Scientist: The site centers on an exposed phenylalanine in a short helix of a bacterial cold-shock protein, and the binder is a nanobody.

The target sequence is MSEKLLGTVKCFNDDEGHGFITPVDDSDDVFVHFTAIETKGFRTLLPGQAVSFRKVSGPRGMEAGEVQLAE

The starting nanobody is QVQLAETGGGLVQPGGARTLSCAASESVSSMRLLGWYRQAPGKPRELVAEIFRGGGTIYGDSLKGRFTISRDNAANTVNLQMNNLAPEDTALYYCNAWLLEDDDYEEYWGQGTQVTVSS

Predicted structure:
């Protein structure tokens, strides 16, 4: 189980339901699929939002899991 | 409640082709995401292909190039064209959909259709 990381949303395409998160530790950007967003509702992200997430080996390769807004 | 029904499975010769079809009880054009997954005995379920409402697609890493997902709005189906089938493609293939219900997305699964590639 990977540890929770902090990052900033780099981009998110609402029509396709995916985007990228830039981790605060300067590691490579991480793919985020809308199904990984644990916020109720439209499951969308905005560029610049602070998030917590895990790096997981998911159905689409290495991607973000358990994505939550870090308020 | 969305119901998904897969058809098109069965026994296939190595090198053969087959199209799986998934009929939905709700409009496929309304689904945020439609997809096909598969699970062989003793293995974890894996993504085969998915198609977003906007038309973008994602394929499983080991499956690209041989399989093609498409959405047919007129027939209200999502289809998986499988080419050059091999014994390692033997699995139960599931249709999957995500639809916005009230104010959150719900995930739906079909019962699966078996594809068996003879050795």
């Amino acid at each position: 189980m990977s540890e929770k990381l902090l990052g900033t949303v780099k981009c998110f395409n609402d029509d396709e339901g995916h985007g990228f998160i830039t981790p605060v530790d300067d590691s490579d950007d991480v793919f985020v699929h809308f199904t990984a967003i644990e916020t109720k509702g439209f499951r969308t992200l905005l560029p610049g939002q602070a998030v917590s997430f895990r790096k997981v080996s998911g159905p689409r390769g290495m991607e973000a899991g358990e994505v939550q807004l870090a308020e | 409640q969305v119901q998904l029904a897969e058809t098109g499975g069965g026994l296939v010769q190595p090198g053969g082709a087959r199209t799986l079809s998934c009929a939905a009880s709700e409009s496929v054009s309304s689904m945020r995401l439609l997809g096909w997954y598969r699970q062989a005995p003793g293995k974890p379920r894996e993504l085969v292909a998915e198609i977003f409402r906007g038309g973008g697609t994602i394929y499983g890493d080991s499956l690209k190039g041989r399989f093609t997902i498409s959405r047919d709005n007129a027939a209200n189906t999502v289809n998986l064209q499988m080419n050059n089938l091999a014994p390692e493609d033997t699995a139960l293939y599931y249709c999957n959909a995500w639809l916005l219900e009230d104010d959150d997305y719900e995930e739906y699964w079909g019962q699966g259709t078996q594809v068996t590639v003879s050795s």

How do they meet?

Colleague: Every structure and outcome here comes from a computational model, so the effects are plausible but untested. Numbering runs sequentially along each chain, without an antibody scheme. That phenylalanine, the target's F34, touches all three CDRs. CDR2 lies along the target's E16 to H18 and reaches H33 and R60, while CDR3 covers T35 and the loop from K40 to R43.

Scientist: The first trial is G56R in the binder's CDR2, where the glycine only grazes the target's E16. What happens?

Colleague: It is a predicted loss. The arginine rests against the target's E16 and H18 and hydrogen-bonds to H18, but the binder's Y105 loses contact with F34. Any side chain here may disturb a loop shaped around glycine.

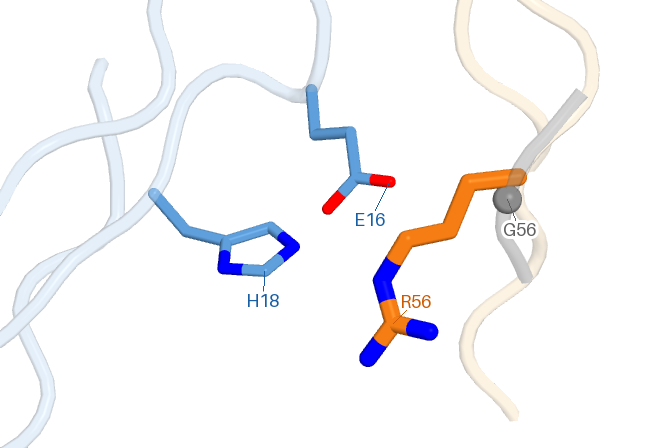
G56R beside the target's E16 and H18, with the old residue gray, the new one orange and target residues blue. The close-ups each come from a single predicted structure, whose polar contacts are dashed; some don't hold up in repeat predictions, and the text doesn't count them.

Scientist: And the opposite charge on that glycine, G56E?

Colleague: That design is also predicted to bind more weakly. Glutamate makes similar contacts but puts a negative charge near the target's E16, and the binder's Y105 leaves R43. Since both charges lose, giving up glycine is the likelier cause.

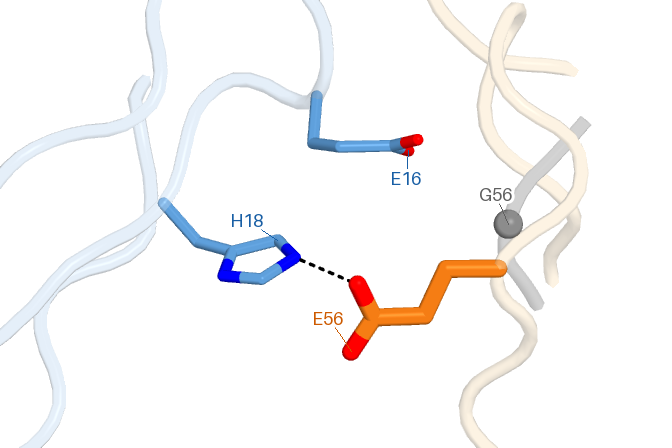
G56E with the target's E16 and H18.

Scientist: Further along CDR2, I58 lies against the target's R60. How does I58A fare?

Colleague: It is predicted to destabilize the complex greatly. No reliable binding arrangement emerges, so there are no new contacts to read. Isoleucine may provide a nonpolar support for the arginine that alanine is too short to offer.

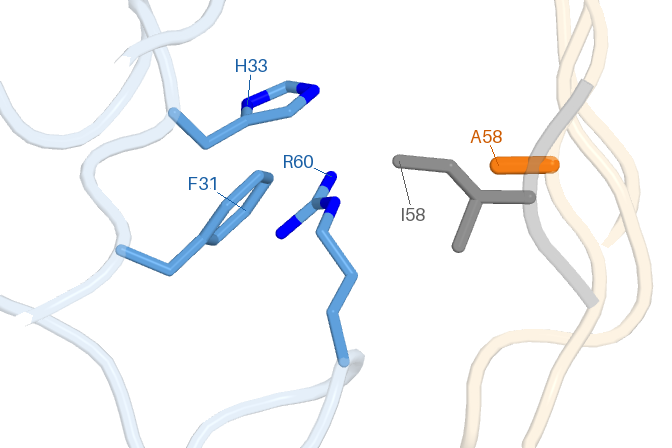
I58A with the target's F31, H33 and R60.

Scientist: In CDR1, R32 hydrogen-bonds to the backbone of the target's D14 and touches F34. What about R32H?

Colleague: The prediction is essentially unchanged. Histidine trades those contacts for the target's F42, and the binder's L100 picks up G41, which may compensate. The starting design remains the current lead.

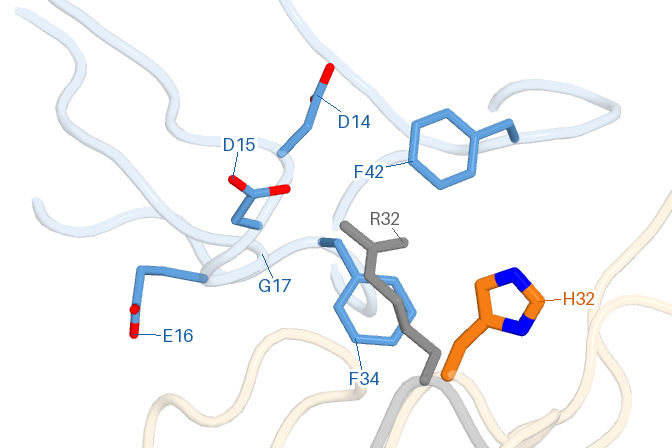
R32H with the target's D14 to G17, F34 and F42.

Scientist: Its neighbor L33 also rests on the target's F34. What does L33Y do?

Colleague: It brings a predicted loss. Tyrosine touches the target's H33 as well as F34, and the binder's R32 and Y37 gain polar contacts, but Y105 comes off F34. The larger ring may crowd the side chains around that phenylalanine.

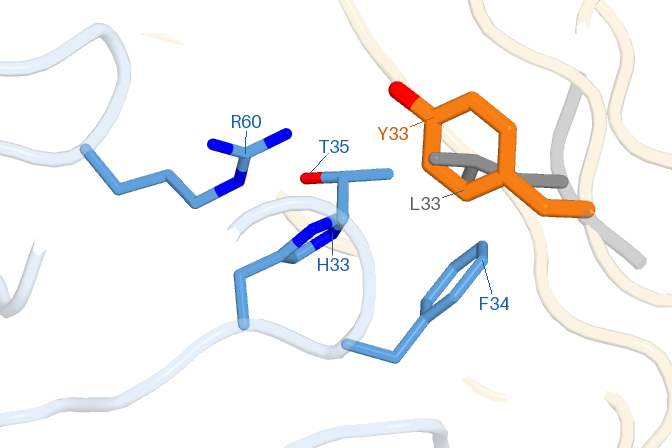
L33Y with the target's H33, F34, T35 and R60.

Scientist: F52 in CDR2 spreads across the target's E16, G17, H18, H33 and F34. Suppose it becomes histidine, F52H?

Colleague: Predicted binding stays about level. Histidine keeps E16 and G17 and hydrogen-bonds to the E16 backbone. The binder's R32 gains a salt bridge with D14, and G54 a backbone hydrogen bond with D15. These polar links may offset the lost packing.

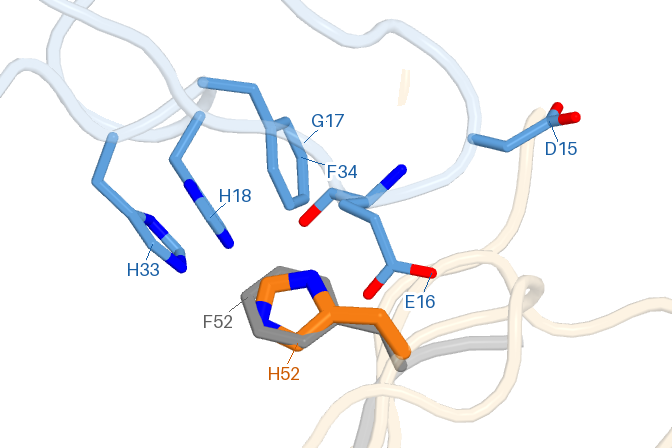
F52H with the target's D15 to H18, H33 and F34.

Scientist: In CDR3, D104 touches the target's K40 and forms a salt bridge with R43. How does D104N compare?

Colleague: There is no clear predicted change. Asparagine hydrogen-bonds to the target's G41 backbone instead. The binder's D103 and Y105 lose contacts while R32, R53 and I58 gain some, so the bridge seems replaceable.

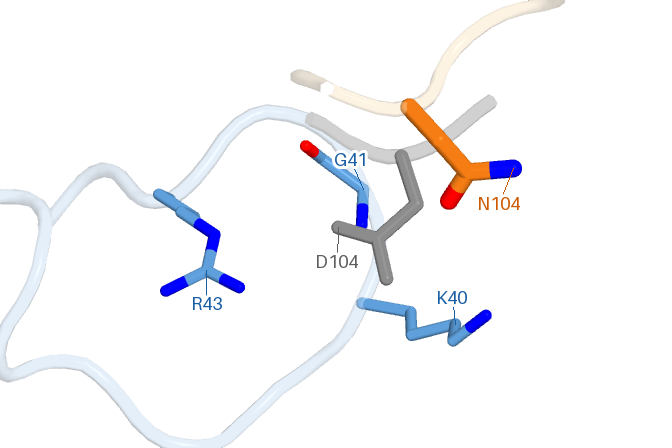
D104N with the target's K40, G41 and R43.

Scientist: Next door, Y105 sits against the target's F34, F42 and R43. What comes of Y105W?

Colleague: The substitution is predicted to destabilize the complex. Tryptophan keeps F42 and R43 and hydrogen-bonds to the F42 backbone, but no longer touches F34. Its broader ring may fit this corner less well.

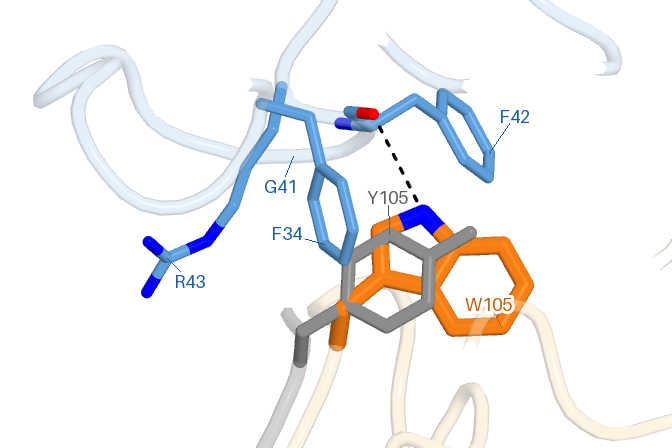
Y105W with the target's F34, G41, F42 and R43.

Scientist: L100, also in CDR3, leans on the target's F42. What about L100M?

Colleague: This is a predicted gain, and the design becomes the current lead. Methionine touches the same F42, so the contacts alone don't explain it. Its flexible, unbranched chain may settle better against the aromatic ring.

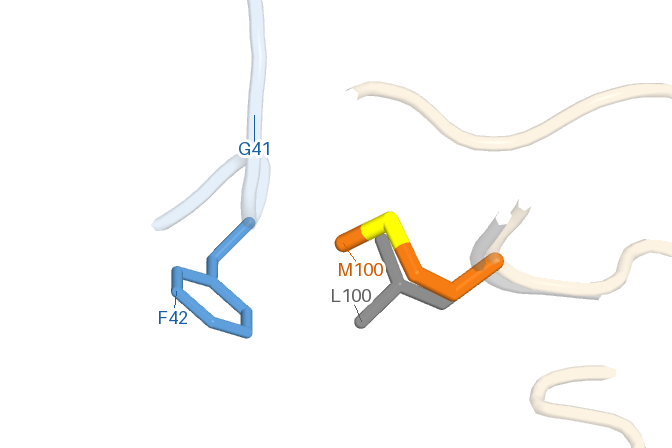
L100M with the target's G41 and F42.

Scientist: With M100 in place, the binder's F52 touches the target's E16, H18, H33 and F34. What does F52A do?

Colleague: The design is predicted to bind more tightly and becomes the current lead, carrying both substitutions. Alanine keeps only E16, but the binder's R53 forms salt bridges with D14 and D15, and E50 settles against H33. Removing the ring may let CDR2 sit better on the acidic loop, a benefit histidine might be too large to deliver fully.

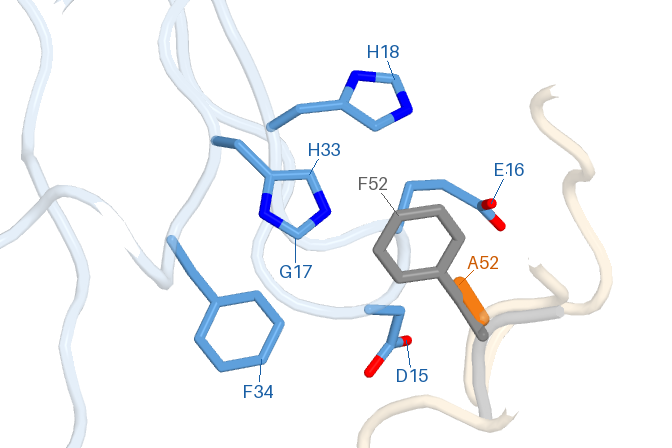
F52A with the target's D15 to H18, H33 and F34.

Scientist: In this lead, the binder's D104 still touches K40 and pairs with R43. How about D104T?

Colleague: It makes little predicted difference. Threonine hydrogen-bonds to the target's G41 backbone. The binder's D103 loses its links to K40 and G41, while W98 gains contact with R43, so this edge seems able to rearrange cheaply.

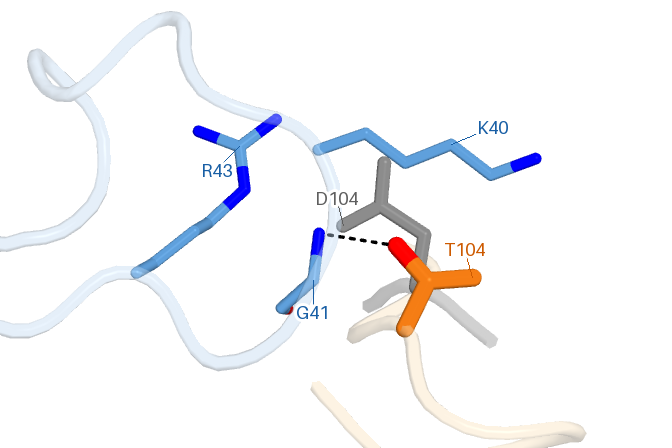
D104T with the target's K40, G41 and R43.

Scientist: And D104V, putting a nonpolar side chain in place of that salt bridge?

Colleague: Again the prediction holds steady. Valine only brushes the target's G41. The binder's D103 loses the same links, while R32 and W98 reach R43 and Y105 bonds to the G41 backbone. Neither charge nor polarity appears necessary here.

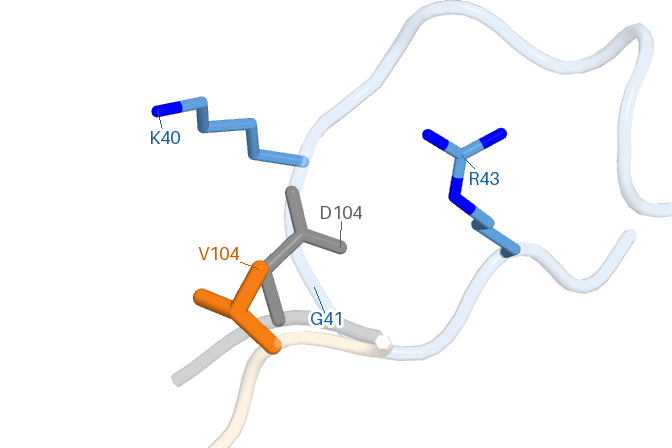
D104V with the target's K40, G41 and R43.

Scientist: Back in CDR2, G54 makes a backbone hydrogen bond with the target's D15. What follows from G54H?

Colleague: A large predicted loss follows. Histidine touches D15, but the hydrogen bond disappears, along with the salt bridges from the binder's R32 and R53 to the acidic loop. The close approach probably depends on glycine's small size or backbone freedom.

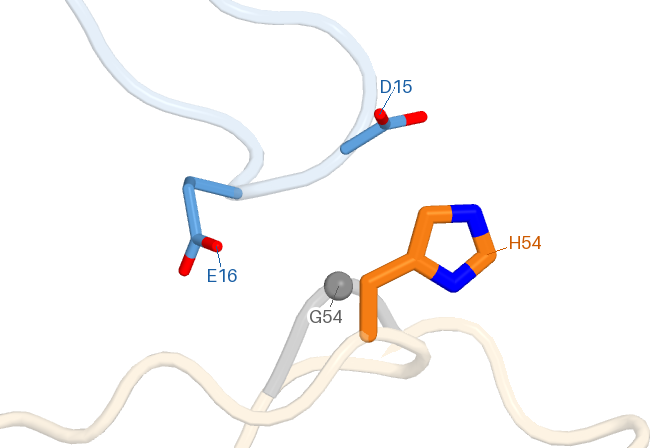
G54H with the target's D15 and E16.

Scientist: W98 in CDR3 covers the target's F34 and T35. What is the outcome of W98H?

Colleague: The design is predicted to bind far more weakly. Histidine keeps F34 but loses T35, and the binder's R32, E50 and D103 each give up a contact. The smaller, more polar ring probably covers too little of the helix to steady its neighbors.

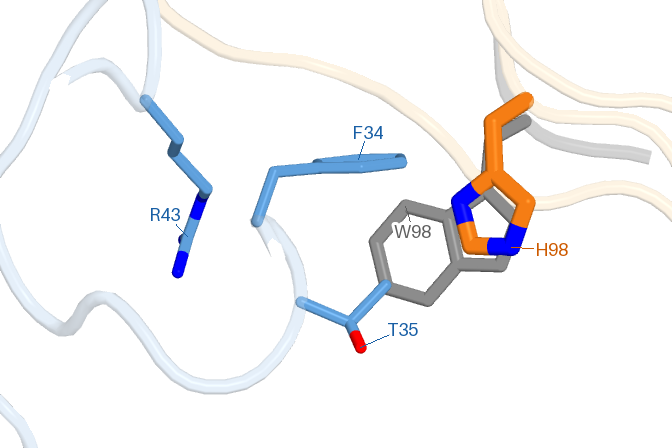
W98H with the target's F34, T35 and R43.

Scientist: The backbone of the binder's G56 now hydrogen-bonds to the target's E16. How does G56L fare?

Colleague: It is predicted to destabilize the complex severely. Leucine keeps that bond and adds packing on E16 and H18, so the contacts don't account for it. With positive, negative and nonpolar side chains all losing, the loop probably needs a conformation that suits glycine.

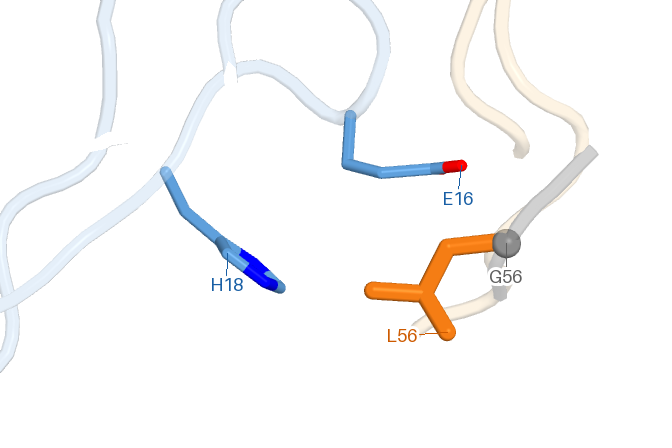
G56L with the target's E16 and H18.

Scientist: In CDR1, L33 still rests on the target's F34. What about L33F?

Colleague: The predicted loss is large, and the model cannot place the binder with confidence. Together with the tyrosine result, that suggests a space suited to leucine and awkward for a rigid ring.

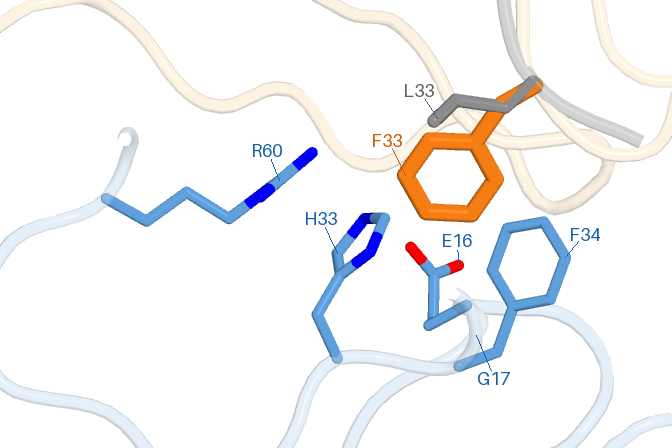
L33F with the target's E16, G17, H33, F34 and R60.

Scientist: The binder's A52 touches the target's E16. What does A52G do?

Colleague: It is predicted to weaken binding. Glycine only skims D15 and E16, although the binder's R53 and G55 gain hydrogen bonds through their backbones and I58 reaches F31. Alanine's methyl group may supply useful packing or restrain an already glycine-rich loop.

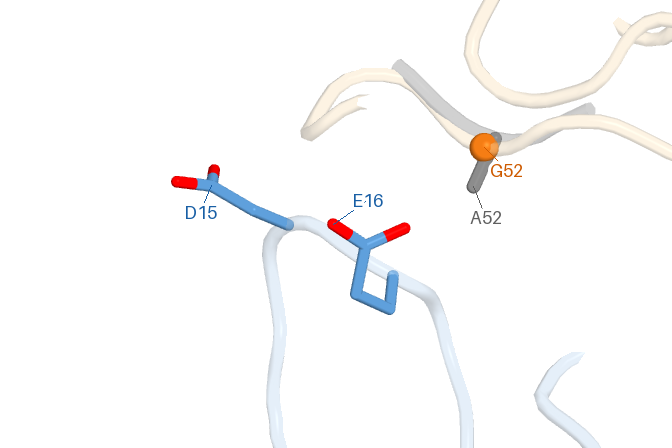
A52G with the target's D15 and E16.

Scientist: Which design comes out best overall?

Colleague: The one carrying L100M and F52A. It is predicted to bind far more tightly than the start, with moderate confidence in its modelled interface.

Its sequence is QVQLAETGGGLVQPGGARTLSCAASESVSSMRLLGWYRQAPGKPRELVAEIARGGGTIYGDSLKGRFTISRDNAANTVNLQMNNLAPEDTALYYCNAWLMEDDDYEEYWGQGTQVTVSS

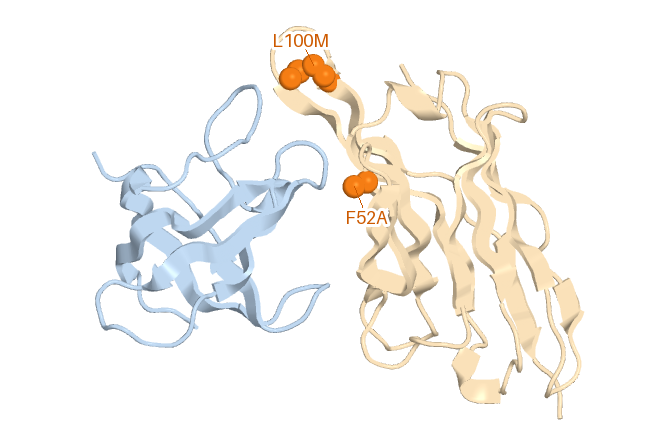
The final complex, with the target pale blue, the binder pale orange and the side chains that differ from the start as orange spheres.

Scientist: So what does this target want from a binder?

Colleague: The predictions favor well-fitted hydrophobic cover for the target's F34, T35 and F42, with leucine at binder position 33, tryptophan at 98, methionine at 100 and tyrosine at 105. Beside the target's R60 they favor isoleucine at 58 over alanine. The binder's E50 also pairs with R60, though no trial varies it.

Along the target's acidic D14 to E16 loop, they favor a compact CDR2, with alanine at 52 and glycines at 54 and 56, while the binder's R32 and R53 supply salt bridges. Position 104 tolerates varied side chains, and 32 accepts histidine in the starting design.

They argue against aromatic rings at 33, a larger ring at 105, side chains at 54 or 56, and trimming 58, 98 or the alanine at 52. On this surface, extra contacts alone do not make for tighter predicted binding.